# Mutations in an antibody Fv directed at PhnB protein

The target was PhnB protein from Actinomycetes, with the sequence: MGSHLNPYLGFTGDARQAMEFYRDVFGGELELGTVADFGSPDAPNAEAVMHARLDTTDGYTLMAWDVPAGFPHQPGNNVAVYLGGGDELRGHFERLAVGGTVTMPLDKQAWGDEAGSLVDRFGVNWMVNIPAERP

The starting Fv, numbered sequentially along its heavy and light chains, was: VH: EVTLKESGPALVKPTQTLTLTCTFSGFSPDIDVLKFGWIRQPPGKALEWLANITSSDRKHYNPSLKNRLTISKDTSKNQVVLTMTNMDPVDTATYYCARVVFGILTVWGQGTMVTVSS VL: DIQMTQSPSSLSASVGDRVTITCLASEDIDDDLAWYQQKPGKAPKLLIYAADSLFSGVPSRFSGSGSGTDYTLTISSLQPEDFATYYCQQTYSYPLTFGGGTKVEIK

A model of the two together, with the target as the first chain:
């Protein structure tokens, strides 16, 4: 199996809610494992997500966890999850924006593509690009 | 405290259909994203994976048995059900259900012994 | 299908012995390997996942190692409660497959 690259998203207790939201947006199959699943059902953080994986219907993979207490975690804005593709991305952009902030409206750019950006309600940065039909 | 318990008949005649139910407890309310599986073990022999179910639309079966197995999940009852058709004496085994996390069988039921005999 | 070849099929050992059990996969499984312990009349229980990660509550005398196709379970100092049958399982791809088992018996 060759190498691969996927977003791995860190949350502070709401990874399950975030990944369920992304499944509602993108479709596909969500699987997750909690602290309880690996033998600590009585821990204060029993429901914390140790690993989650969403394989979307469009073929994307998103991964996530709840960052353990005391683990270094400094969310930033210098990375965005980028989606390039067809018209279906307009619907994804609108649904990701619910409860979030559109930072660049999804509009036609000078080079012909439609592009937009947002920060969703879980704080994740997204960027969407719909290429122009080219002669 | 997470538990799983298998239930079903202990004795089945050849050609009959076996139906096994796994009832689970101690999990989060939304079981729709939880994966479960069935494994069997003939007396004195190795473990054999039978089937996994993640969501109602994602099921995987052991290909050597694929036309004989049906797995389903009833979220309202916290149950996973395995049906196996055309039972034969070679299918005599202890049948286990298990919680599956990325293919890892993290919690097992106690198992139920099924004997196939005339 | 990925075949898992476990060796030895049985071994005899004394309390305090270091025990090593080997599991060979027919192709690279990228550390997606679990180890289970099964005592007579009981369900298996998870010991090790992801080749070398110890499941909660499992004694530290158990350890896993290996990569690619070659994996090992080690019991550093065998205890009376460790006499059991041990199985490896690949978690890399369907169909999920187990090794044939290693029975650890009292010498």
């Amino acid at each position: 199996m060759g190498s691969h690259l996927n977003p791995y998203l860190g949350f502070t207790g709401d990874a399950r809610q975030a990944m369920e939201f992304y499944r509602d947006v993108f479709g596909g199959e969500l699987e997750l494992g909690t602290v309880a699943d690996f033998g600590s059902p009585d821990a204060p953080n029993a429901e914390a997500v140790m690993h989650a994986r969403l394989d979307t219907t469009d073929g994307y993979t998103l991964m996530a966890w709840d960052v353990p207490a005391g683990f270094p975690h400094q969310p930033g804005n210098n990375v965005a999850v980028y989606l390039g593709g067809g018209d279906e991305l307009r619907g994804h952009f609108e649904r990701l924006a619910v409860g979030g902030t559109v930072t660049m409206p999804l509009d036609k750019q000078a080079w012909g593509d439609e592009a937009g950006s947002l920060v969703d309600r879980f704080g994740v940065n997204w960027m969407v690009n719909i290429p122009a039909e080219r002669p | 405290e997470v538990t799983l318990k298998e239930s079903g008949p202990a004795l089945v005649k050849p050609t009959q259909t076996l139906t096994l139910t796994c009832t689970f407890s101690g999990f989060s309310p939304d079981i729709d994203v939880l994966k479960f599986g069935w494994i069997r073990q003939p007396p004195g022999k190795a473990l054999e994976w039978l089937a996994n179910i993640t969501s109602s639309d994602r099921k995987h079966y052991n290909p050597s048995l694929k036309n004989r197995l049906t797995i389903s999940k009833d979220t309202s009852k916290n149950q996973v059900v395995l049906t196996m058709t055309n039972m034969d004496p070679v299918d005599t085994a202890t049948y286990y259900c298990a919680r599956v996390v990325f293919g890892i069988l993290t919690v097992w039921g106690q198992g139920t012994m099924v004997t196939v005999s005339s | 299908d990925i075949q898992m070849t476990q060796s030895p099929s049985s071994l005899s050992a004394s309390v305090g012995d270091r025990v090593t059990i080997t599991c060979l996969a027919s192709e690279d499984i990228d550390d997606d390997l679990a180890w289970y312990q099964q005592k007579p009349g009981k369900a298996p229980k998870l010991l090790i996942y992801a080749a070398d990660s110890l499941f909660s509550g499992v004694p530290s005398r158990f350890s896993g190692s290996g990569s690619g196709t070659d994996y090992t379970l080690t019991i550093s100092s065998l205890q009376p409660e460790d006499f059991a049958t041990y199985y490896c399982q690949q978690t890399y791809s369907y169909p999920l497959t187990f090794g044939g088992g290693t029975k650890v018996e009292i010498k």

All structures and binding changes described here were predicted by computation, and none was observed in an experiment.

Trial 1. Heavy Asp30Ser with light Phe55Leu merited a look, because the pair improved predicted binding. Heavy Asp30 had lain close to the like charge of target Glu20, whereas the neutral serine only brushed target Arg16. Light Leu55 kept the phenylalanine's contact with target Phe38 and also reached Gly39. Elsewhere, heavy Ser55 and Ser56 gained hydrogen bonds to the target's Leu30 backbone and Glu29, respectively, while heavy Arg58 stopped resting against that glutamate. Light Ser56 moved its hydrogen bond from target Gly39 to Phe38. Relief of charge repulsion may have contributed, but neither mutation was tested alone. This variant became the baseline.

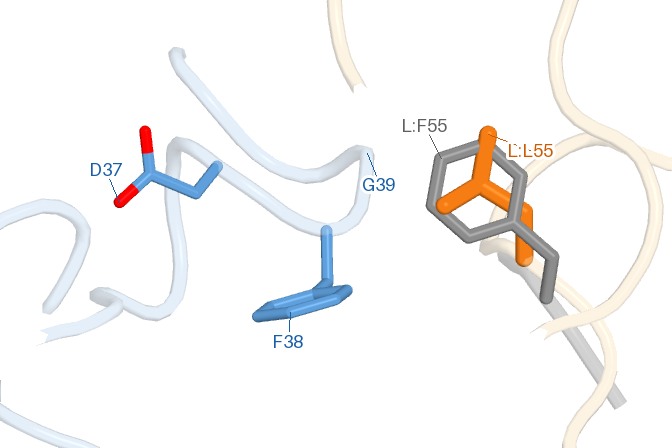
Light Phe55Leu beside target Asp37, Phe38 and Gly39, with the old side chain gray, the new one orange and the target residues blue. Each close-up shows one of several predicted models, with close polar atoms joined by dashes; only those that persist from model to model count as bonds in the text.

Trial 2. With heavy Thr106Lys, affinity was predicted to decrease. The threonine, in CDR-H3, had lightly touched target Asp37 and Phe38, and the lysine variant could not be placed reliably on the target. A nearby aspartate might seem to invite a positive charge, but the long, charged side chain may have been hard to accommodate beside the aromatic ring. Threonine was retained.

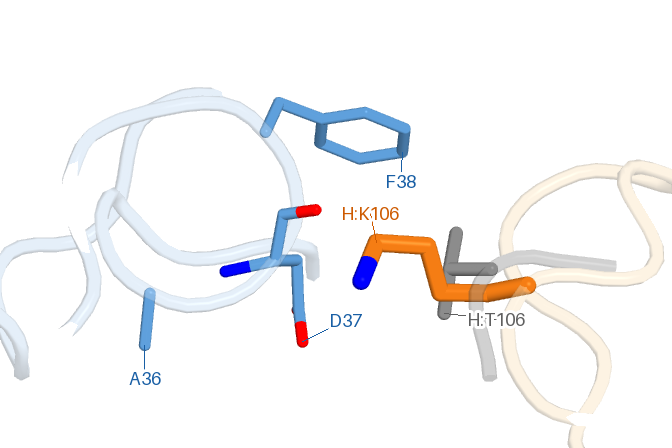
Heavy Thr106Lys beside target Ala36, Asp37 and Phe38.

Trial 3. For the variant with heavy Val33Gln and Ser55Thr, predicted binding was about unchanged. Heavy Val33 had grazed target Arg16, Glu20 and Arg23, and glutamine found no steady partner. In CDR-H2, Thr55 kept the serine's hydrogen bond to the target's Leu30 backbone and added two to target Glu29. The extra bonds brought the pair no net advantage, and the baseline stood.

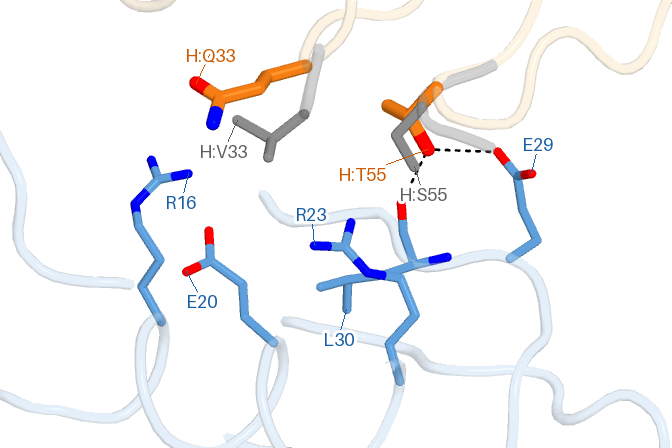
Heavy Ser55Thr and Val33Gln with target Arg16, Glu20, Arg23, Glu29 and Leu30.

Trial 4. For this binder, heavy Ser28Gly, Ser30Gly and Phe102Pro together greatly hindered modelled binding. Heavy Ser28 had hydrogen-bonded to target Glu47, and heavy Ser30 had brushed target Arg16. Heavy Phe102, in CDR-H3, had lain against target Glu31, Leu32, His51 and Arg53, with a backbone hydrogen bond to Glu31. The variant had no dependable bound structure and was set aside. Proline lacks both an aromatic ring and a backbone NH, and glycines loosen a loop, so several causes were plausible.

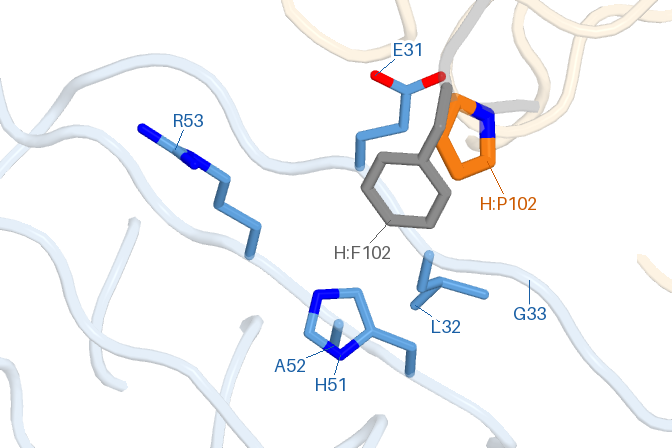
Heavy Phe102Pro, laid onto the earlier design's pose, with target Glu31, Leu32, Gly33, His51, Ala52 and Arg53.

Trial 5. Heavy Ser28Lys, Val33Trp and Arg99Met deserved attention, because together they severely impaired predicted binding. Heavy Arg99 had formed a salt bridge with target Asp37 and a hydrogen bond to the target's Leu32 backbone, and methionine could not supply that charge. The other mutations replaced the serine bonded to target Glu47 and put a bulky ring where valine had just reached the target's Arg16, Glu20 and Arg23. With no reliable placement for the variant, lost charge pairing could not be distinguished from crowding. The baseline was kept.

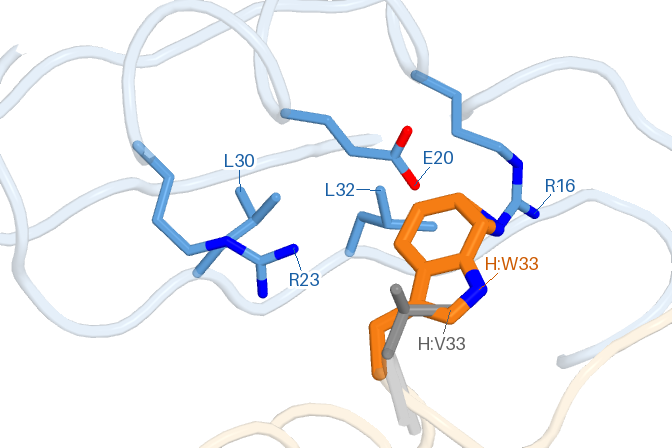
Heavy Val33Trp with target Arg16, Glu20, Arg23, Leu30 and Leu32.

Trial 6. With heavy Ile31Gln, affinity was expected to increase. Neither residue at this CDR-H1 position held a steady contact with the target, so the contacts did not explain the gain. A polar side chain may simply have suited the loop's surroundings better than a hydrophobic one. The mutation joined the baseline.

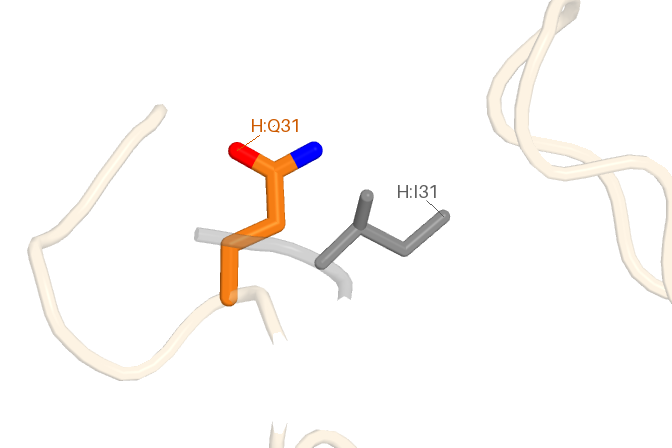
Heavy Ile31Gln, with no target residue close enough to be drawn.

Trial 7. For the variant with heavy Asp32Tyr and light Leu55Gln, computed binding remained much the same. Heavy Asp32 had formed a salt bridge with target Arg23 while lying near target Glu20, so the tyrosine, which made no lasting contact, removed both an attraction and a repulsion. Light Gln55 still lay against target Phe38 and added a hydrogen bond to the target's Asp37 backbone, and heavy Val33 gained contact with target Glu31. Gains and losses may have cancelled, and neither mutation was carried forward.

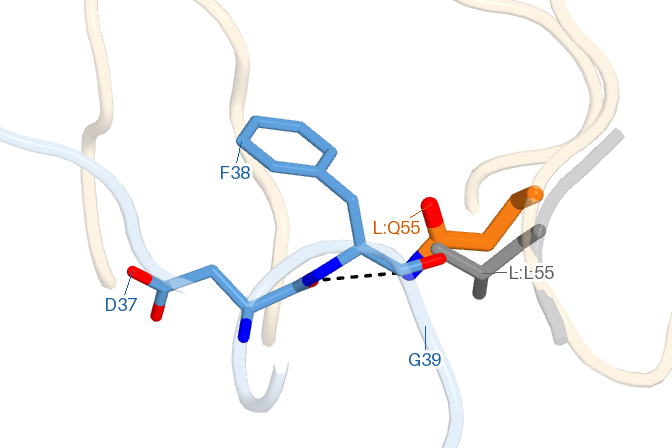
Light Leu55Gln beside target Asp37, Phe38 and Gly39.

Trial 8. In this binder, heavy Arg58Lys with Phe102Arg was predicted to hinder binding severely. Heavy Arg58 had only skimmed target Glu29, whereas heavy Phe102 had fitted against target Glu31, Leu32 and His51. No trustworthy complex emerged, and the baseline stayed. Losing the ring seemed the likelier cause, though it was not isolated: arginine could in principle pair with the target's Glu31, but would be a poor substitute against a leucine.

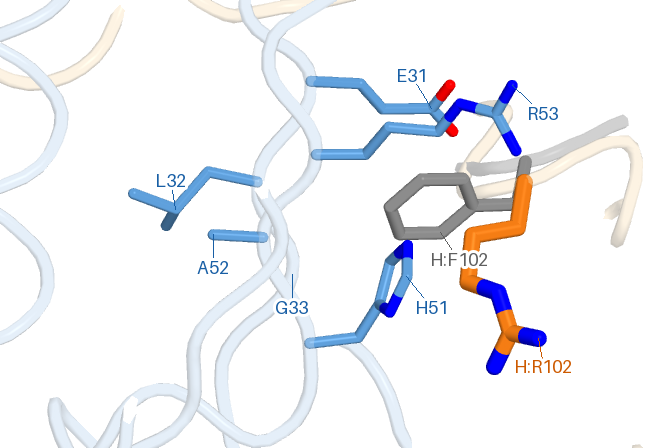
Heavy Phe102Arg with target Glu31, Leu32, Gly33, His51, Ala52 and Arg53.

Trial 9. Heavy Ser30Ala and Phe102Trp with light Ser56Thr were worth examining, because they greatly impaired computed binding. In the baseline, heavy Ser30 had grazed target Arg16, and heavy Phe102 had occupied its site on the target strands. Light Ser56 had rested on target Gly39 and shared a backbone hydrogen bond with target Phe38. The variant's position on the target was uncertain, and it was dropped. Tryptophan preserved aromatic character but may have been too large, although the other two mutations could have contributed.

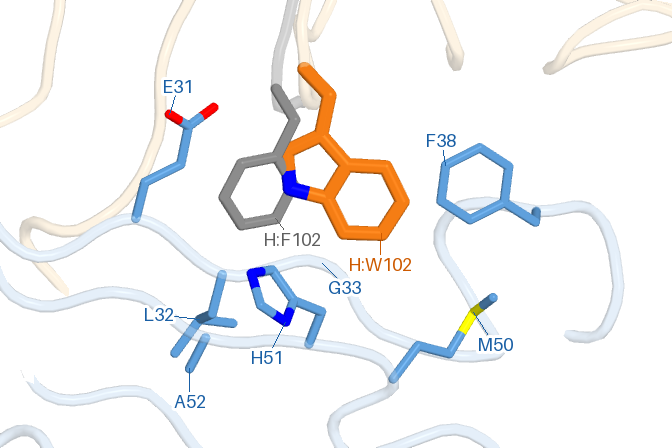
Heavy Phe102Trp with target Glu31, Leu32, Gly33, Phe38, Met50, His51 and Ala52.

Trial 10. With heavy Pro29Arg, Ser30Asn and Thr106Asn, affinity was predicted to stay about level. Heavy Arg29, through a backbone hydrogen bond, and heavy Asn30, through another hydrogen bond, engaged target Arg16, which the old residues had at most brushed. Heavy Asp32 gained a backbone hydrogen bond to target Arg23. In CDR-H3, Asn106 exchanged the threonine's packing against target Phe38 for a bond to the target's Asp37 backbone, and heavy Val101 lost its contact with that aspartate. The new polar contacts apparently only offset the lost packing, and the baseline was unchanged.

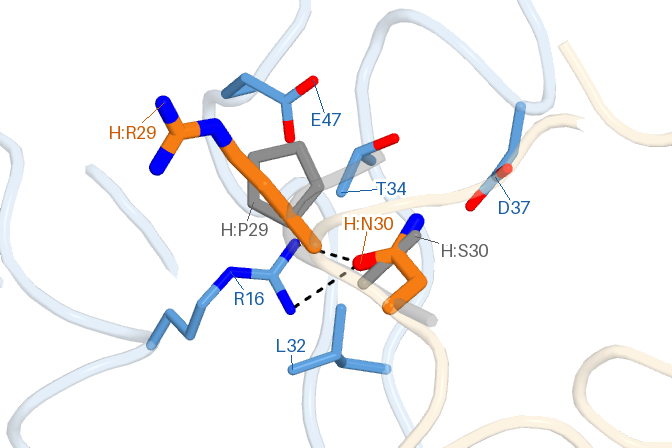
Heavy Ser30Asn and Pro29Arg with target Arg16, Leu32, Thr34, Asp37 and Glu47.

Trial 11. For the variant with heavy Phe102Trp, light Asp28Ser and light Tyr92Glu, modelled binding deteriorated. The tryptophan kept the backbone bond to target Glu31 and the packing against Glu31 and His51, but left target Leu32 for Gly33 and Phe38. Heavy Arg99 gained a hydrogen bond to the target's Leu32 backbone. Light Tyr92 had lain against target Met1 and light Asp28 had grazed it, and neither replacement held on. Either the altered fit of the ring or the loss of these light-chain contacts could have been responsible. None of the mutations was kept.

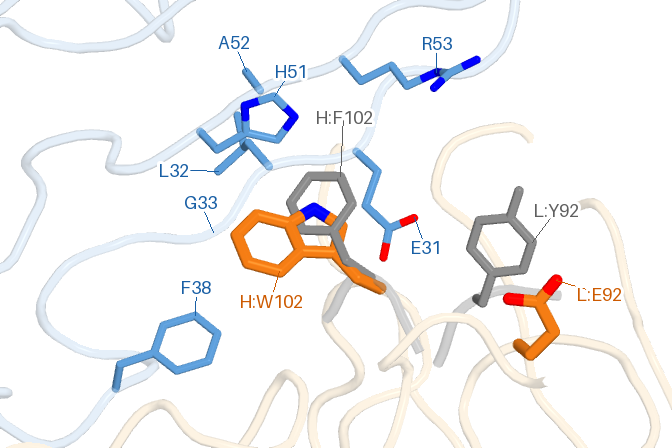
Heavy Phe102Trp and light Tyr92Glu with target Glu31, Leu32, Gly33, Phe38, His51, Ala52 and Arg53.

Trial 12. For this binder, heavy His60Asp helped predicted binding. Neither histidine nor aspartate at this CDR-H2 position touched the target consistently, so the contacts offered no explanation. An indirect effect on loop shape or overall charge was possible. The aspartate entered the baseline.

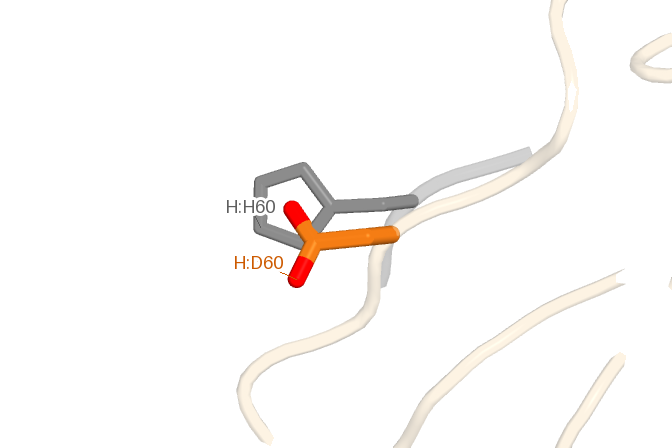
Heavy His60Asp, with no target residue near enough to be shown.

Trial 13. Heavy Phe102Val merited attention, because it sharply impaired modelled binding. The phenylalanine had spanned target Glu31, Leu32, His51, Ala52 and Arg53 while making its backbone hydrogen bond to Glu31. With valine, no dependable binding arrangement was found. This single mutation isolated the position and suggested that hydrophobicity alone was insufficient, since a short, branched side chain probably could not cover both target strands as the flat ring had. Phenylalanine was retained.

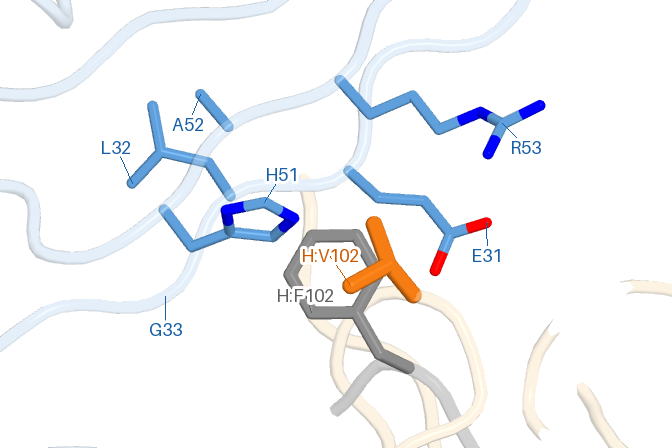
Heavy Phe102Val with target Glu31, Leu32, Gly33, His51, Ala52 and Arg53.

Trial 14. With heavy Ser28Pro, Asp32Lys and Thr54Ser, affinity was expected to rise. Heavy Pro28 just reached target Glu47, where the serine had by then had no steady contact, and heavy Lys32 brushed target Arg16 as the aspartate had. Heavy Ser54 kept the threonine's hydrogen bond to target Glu29 but lost its packing. The clearer gains lay elsewhere: heavy Ser30 bonded to target Glu47, heavy Val33 settled against target Glu31, and light Ser56 bonded to the target's Gly39 backbone. This suggested a subtle reseating of the Fv, attributable to no single mutation. All three joined the baseline.

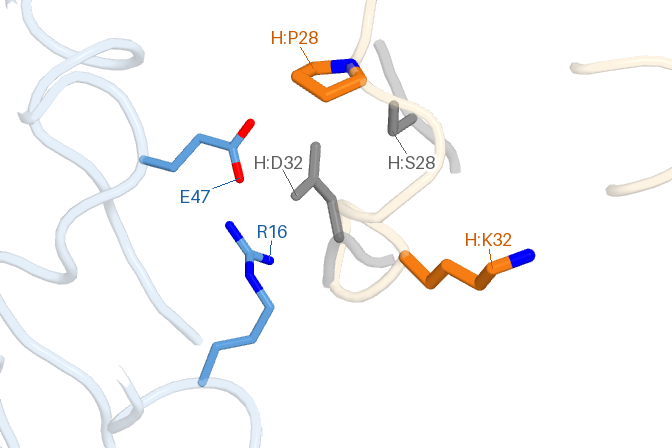
Heavy Asp32Lys and Ser28Pro with target Arg16 and Glu47.

Trial 15. For the variant with heavy Arg58Tyr and Thr106Asp, predicted binding deteriorated greatly. Heavy Arg58 had rested against target Glu29, and heavy Thr106 against target Phe38. The variant could not be positioned with confidence and was discarded. One mutation removed a positive charge beside a target glutamate and the other added a negative charge near target Asp37, so either may have clashed with this acidic surface's preferences.

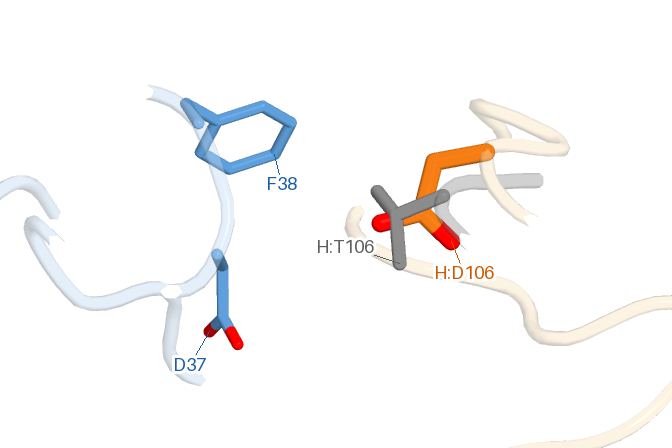
Heavy Thr106Asp beside target Asp37 and Phe38.

Trial 16. In this binder, heavy Ser30Lys with light Ser56Thr was about neutral for computed binding. The lysine traded the serine's hydrogen bond to target Glu47 for a backbone bond to target Arg16. Light Thr56 preserved the contacts with target Phe38, Gly39 and Ser40, although one hydrogen bond moved from the backbone of Gly39 to that of Phe38. Either small hydroxyl residue appeared to suit this spot, making the threonine a less likely cause of the loss in trial 9. The baseline stood.

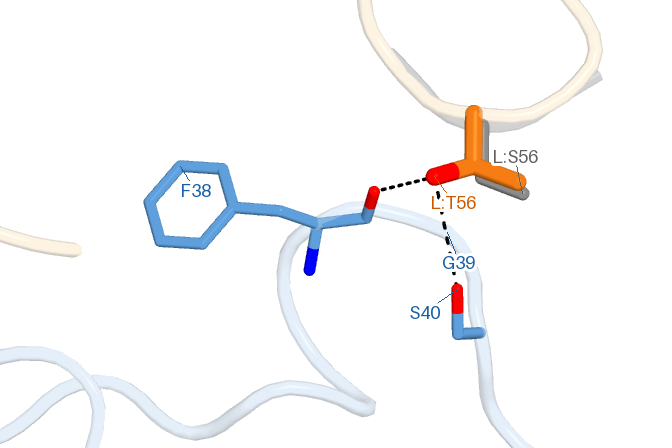
Light Ser56Thr beside target Phe38, Gly39 and Ser40.

Trial 17. Heavy Ser30Asn was worth a look, because it scarcely moved predicted binding. The serine's hydrogen bond to target Glu47 gave way to glancing contacts with target Arg16 and Glu47. That bond therefore seemed to contribute little, as is common where water can replace a polar partner. Serine was retained.

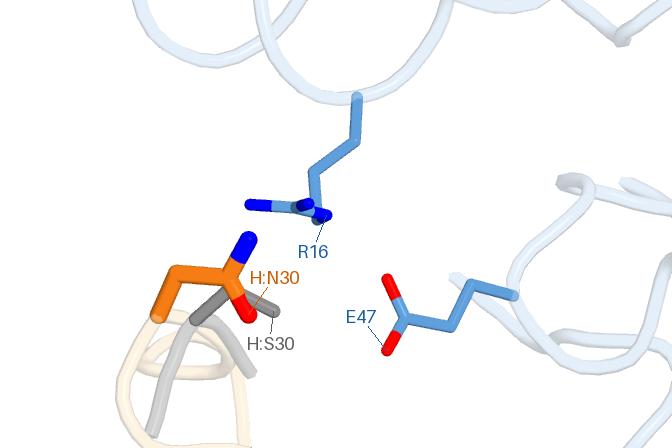
Heavy Ser30Asn with target Arg16 and Glu47.

The best design was the baseline established in trial 14. It carried heavy Ser28Pro, Asp30Ser, Ile31Gln, Asp32Lys, Thr54Ser and His60Asp, together with light Phe55Leu. Its predicted binding was far better than that of the starting Fv, and its interface was modelled with moderate confidence.

Its sequence was: VH: EVTLKESGPALVKPTQTLTLTCTFSGFPPSQKVLKFGWIRQPPGKALEWLANISSSDRKDYNPSLKNRLTISKDTSKNQVVLTMTNMDPVDTATYYCARVVFGILTVWGQGTMVTVSS VL: DIQMTQSPSSLSASVGDRVTITCLASEDIDDDLAWYQQKPGKAPKLLIYAADSLLSGVPSRFSGSGSGTDYTLTISSLQPEDFATYYCQQTYSYPLTFGGGTKVEIK

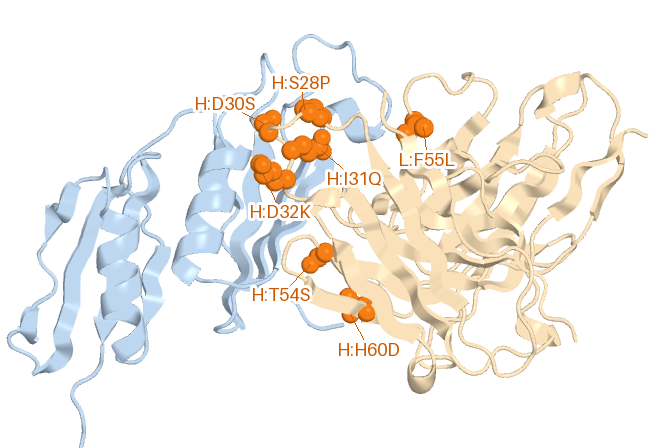
The whole final complex, with the target pale blue, the binder pale orange and the side chains that differ from the start shown as orange spheres.

Taken together, the predictions favored a binder that covered two patches on the target. On the strands bearing target Glu31, Leu32 and His51 to Arg53, they favored phenylalanine at heavy 102. Valine alone was highly damaging there, and every combination containing proline, arginine or tryptophan also lost ground. Around target Phe38, they favored uncharged packing from heavy Val101, Ile104 and Thr106 and light Tyr49 and Leu55, with a small hydroxyl residue at light 56 to bond with the adjoining target loop.

The target's acidic residues were met by positive or hydroxyl side chains in the preferred model. Heavy Lys35 paired with target Glu31, heavy Arg99 paired with target Asp37, and heavy Ser54, Ser56 and Arg58 gathered around target Glu29. Heavy Val33 added packing along target Leu30 to Leu32, and light Tyr92 covered target Met1. Heavy 30 tolerated serine, asparagine or, in one combination, lysine, while glutamine at heavy 31 and aspartate at heavy 60 were favored without any steady contact.

The predictions argued most clearly against replacing heavy Phe102 or placing a charge at heavy 106. On the weaker evidence of combined mutations, they also discouraged an acid at heavy 30, a bulky ring at heavy 33 and the loss of heavy Arg99. Extra hydrogen bonds were not in themselves a reliable route to better predicted binding.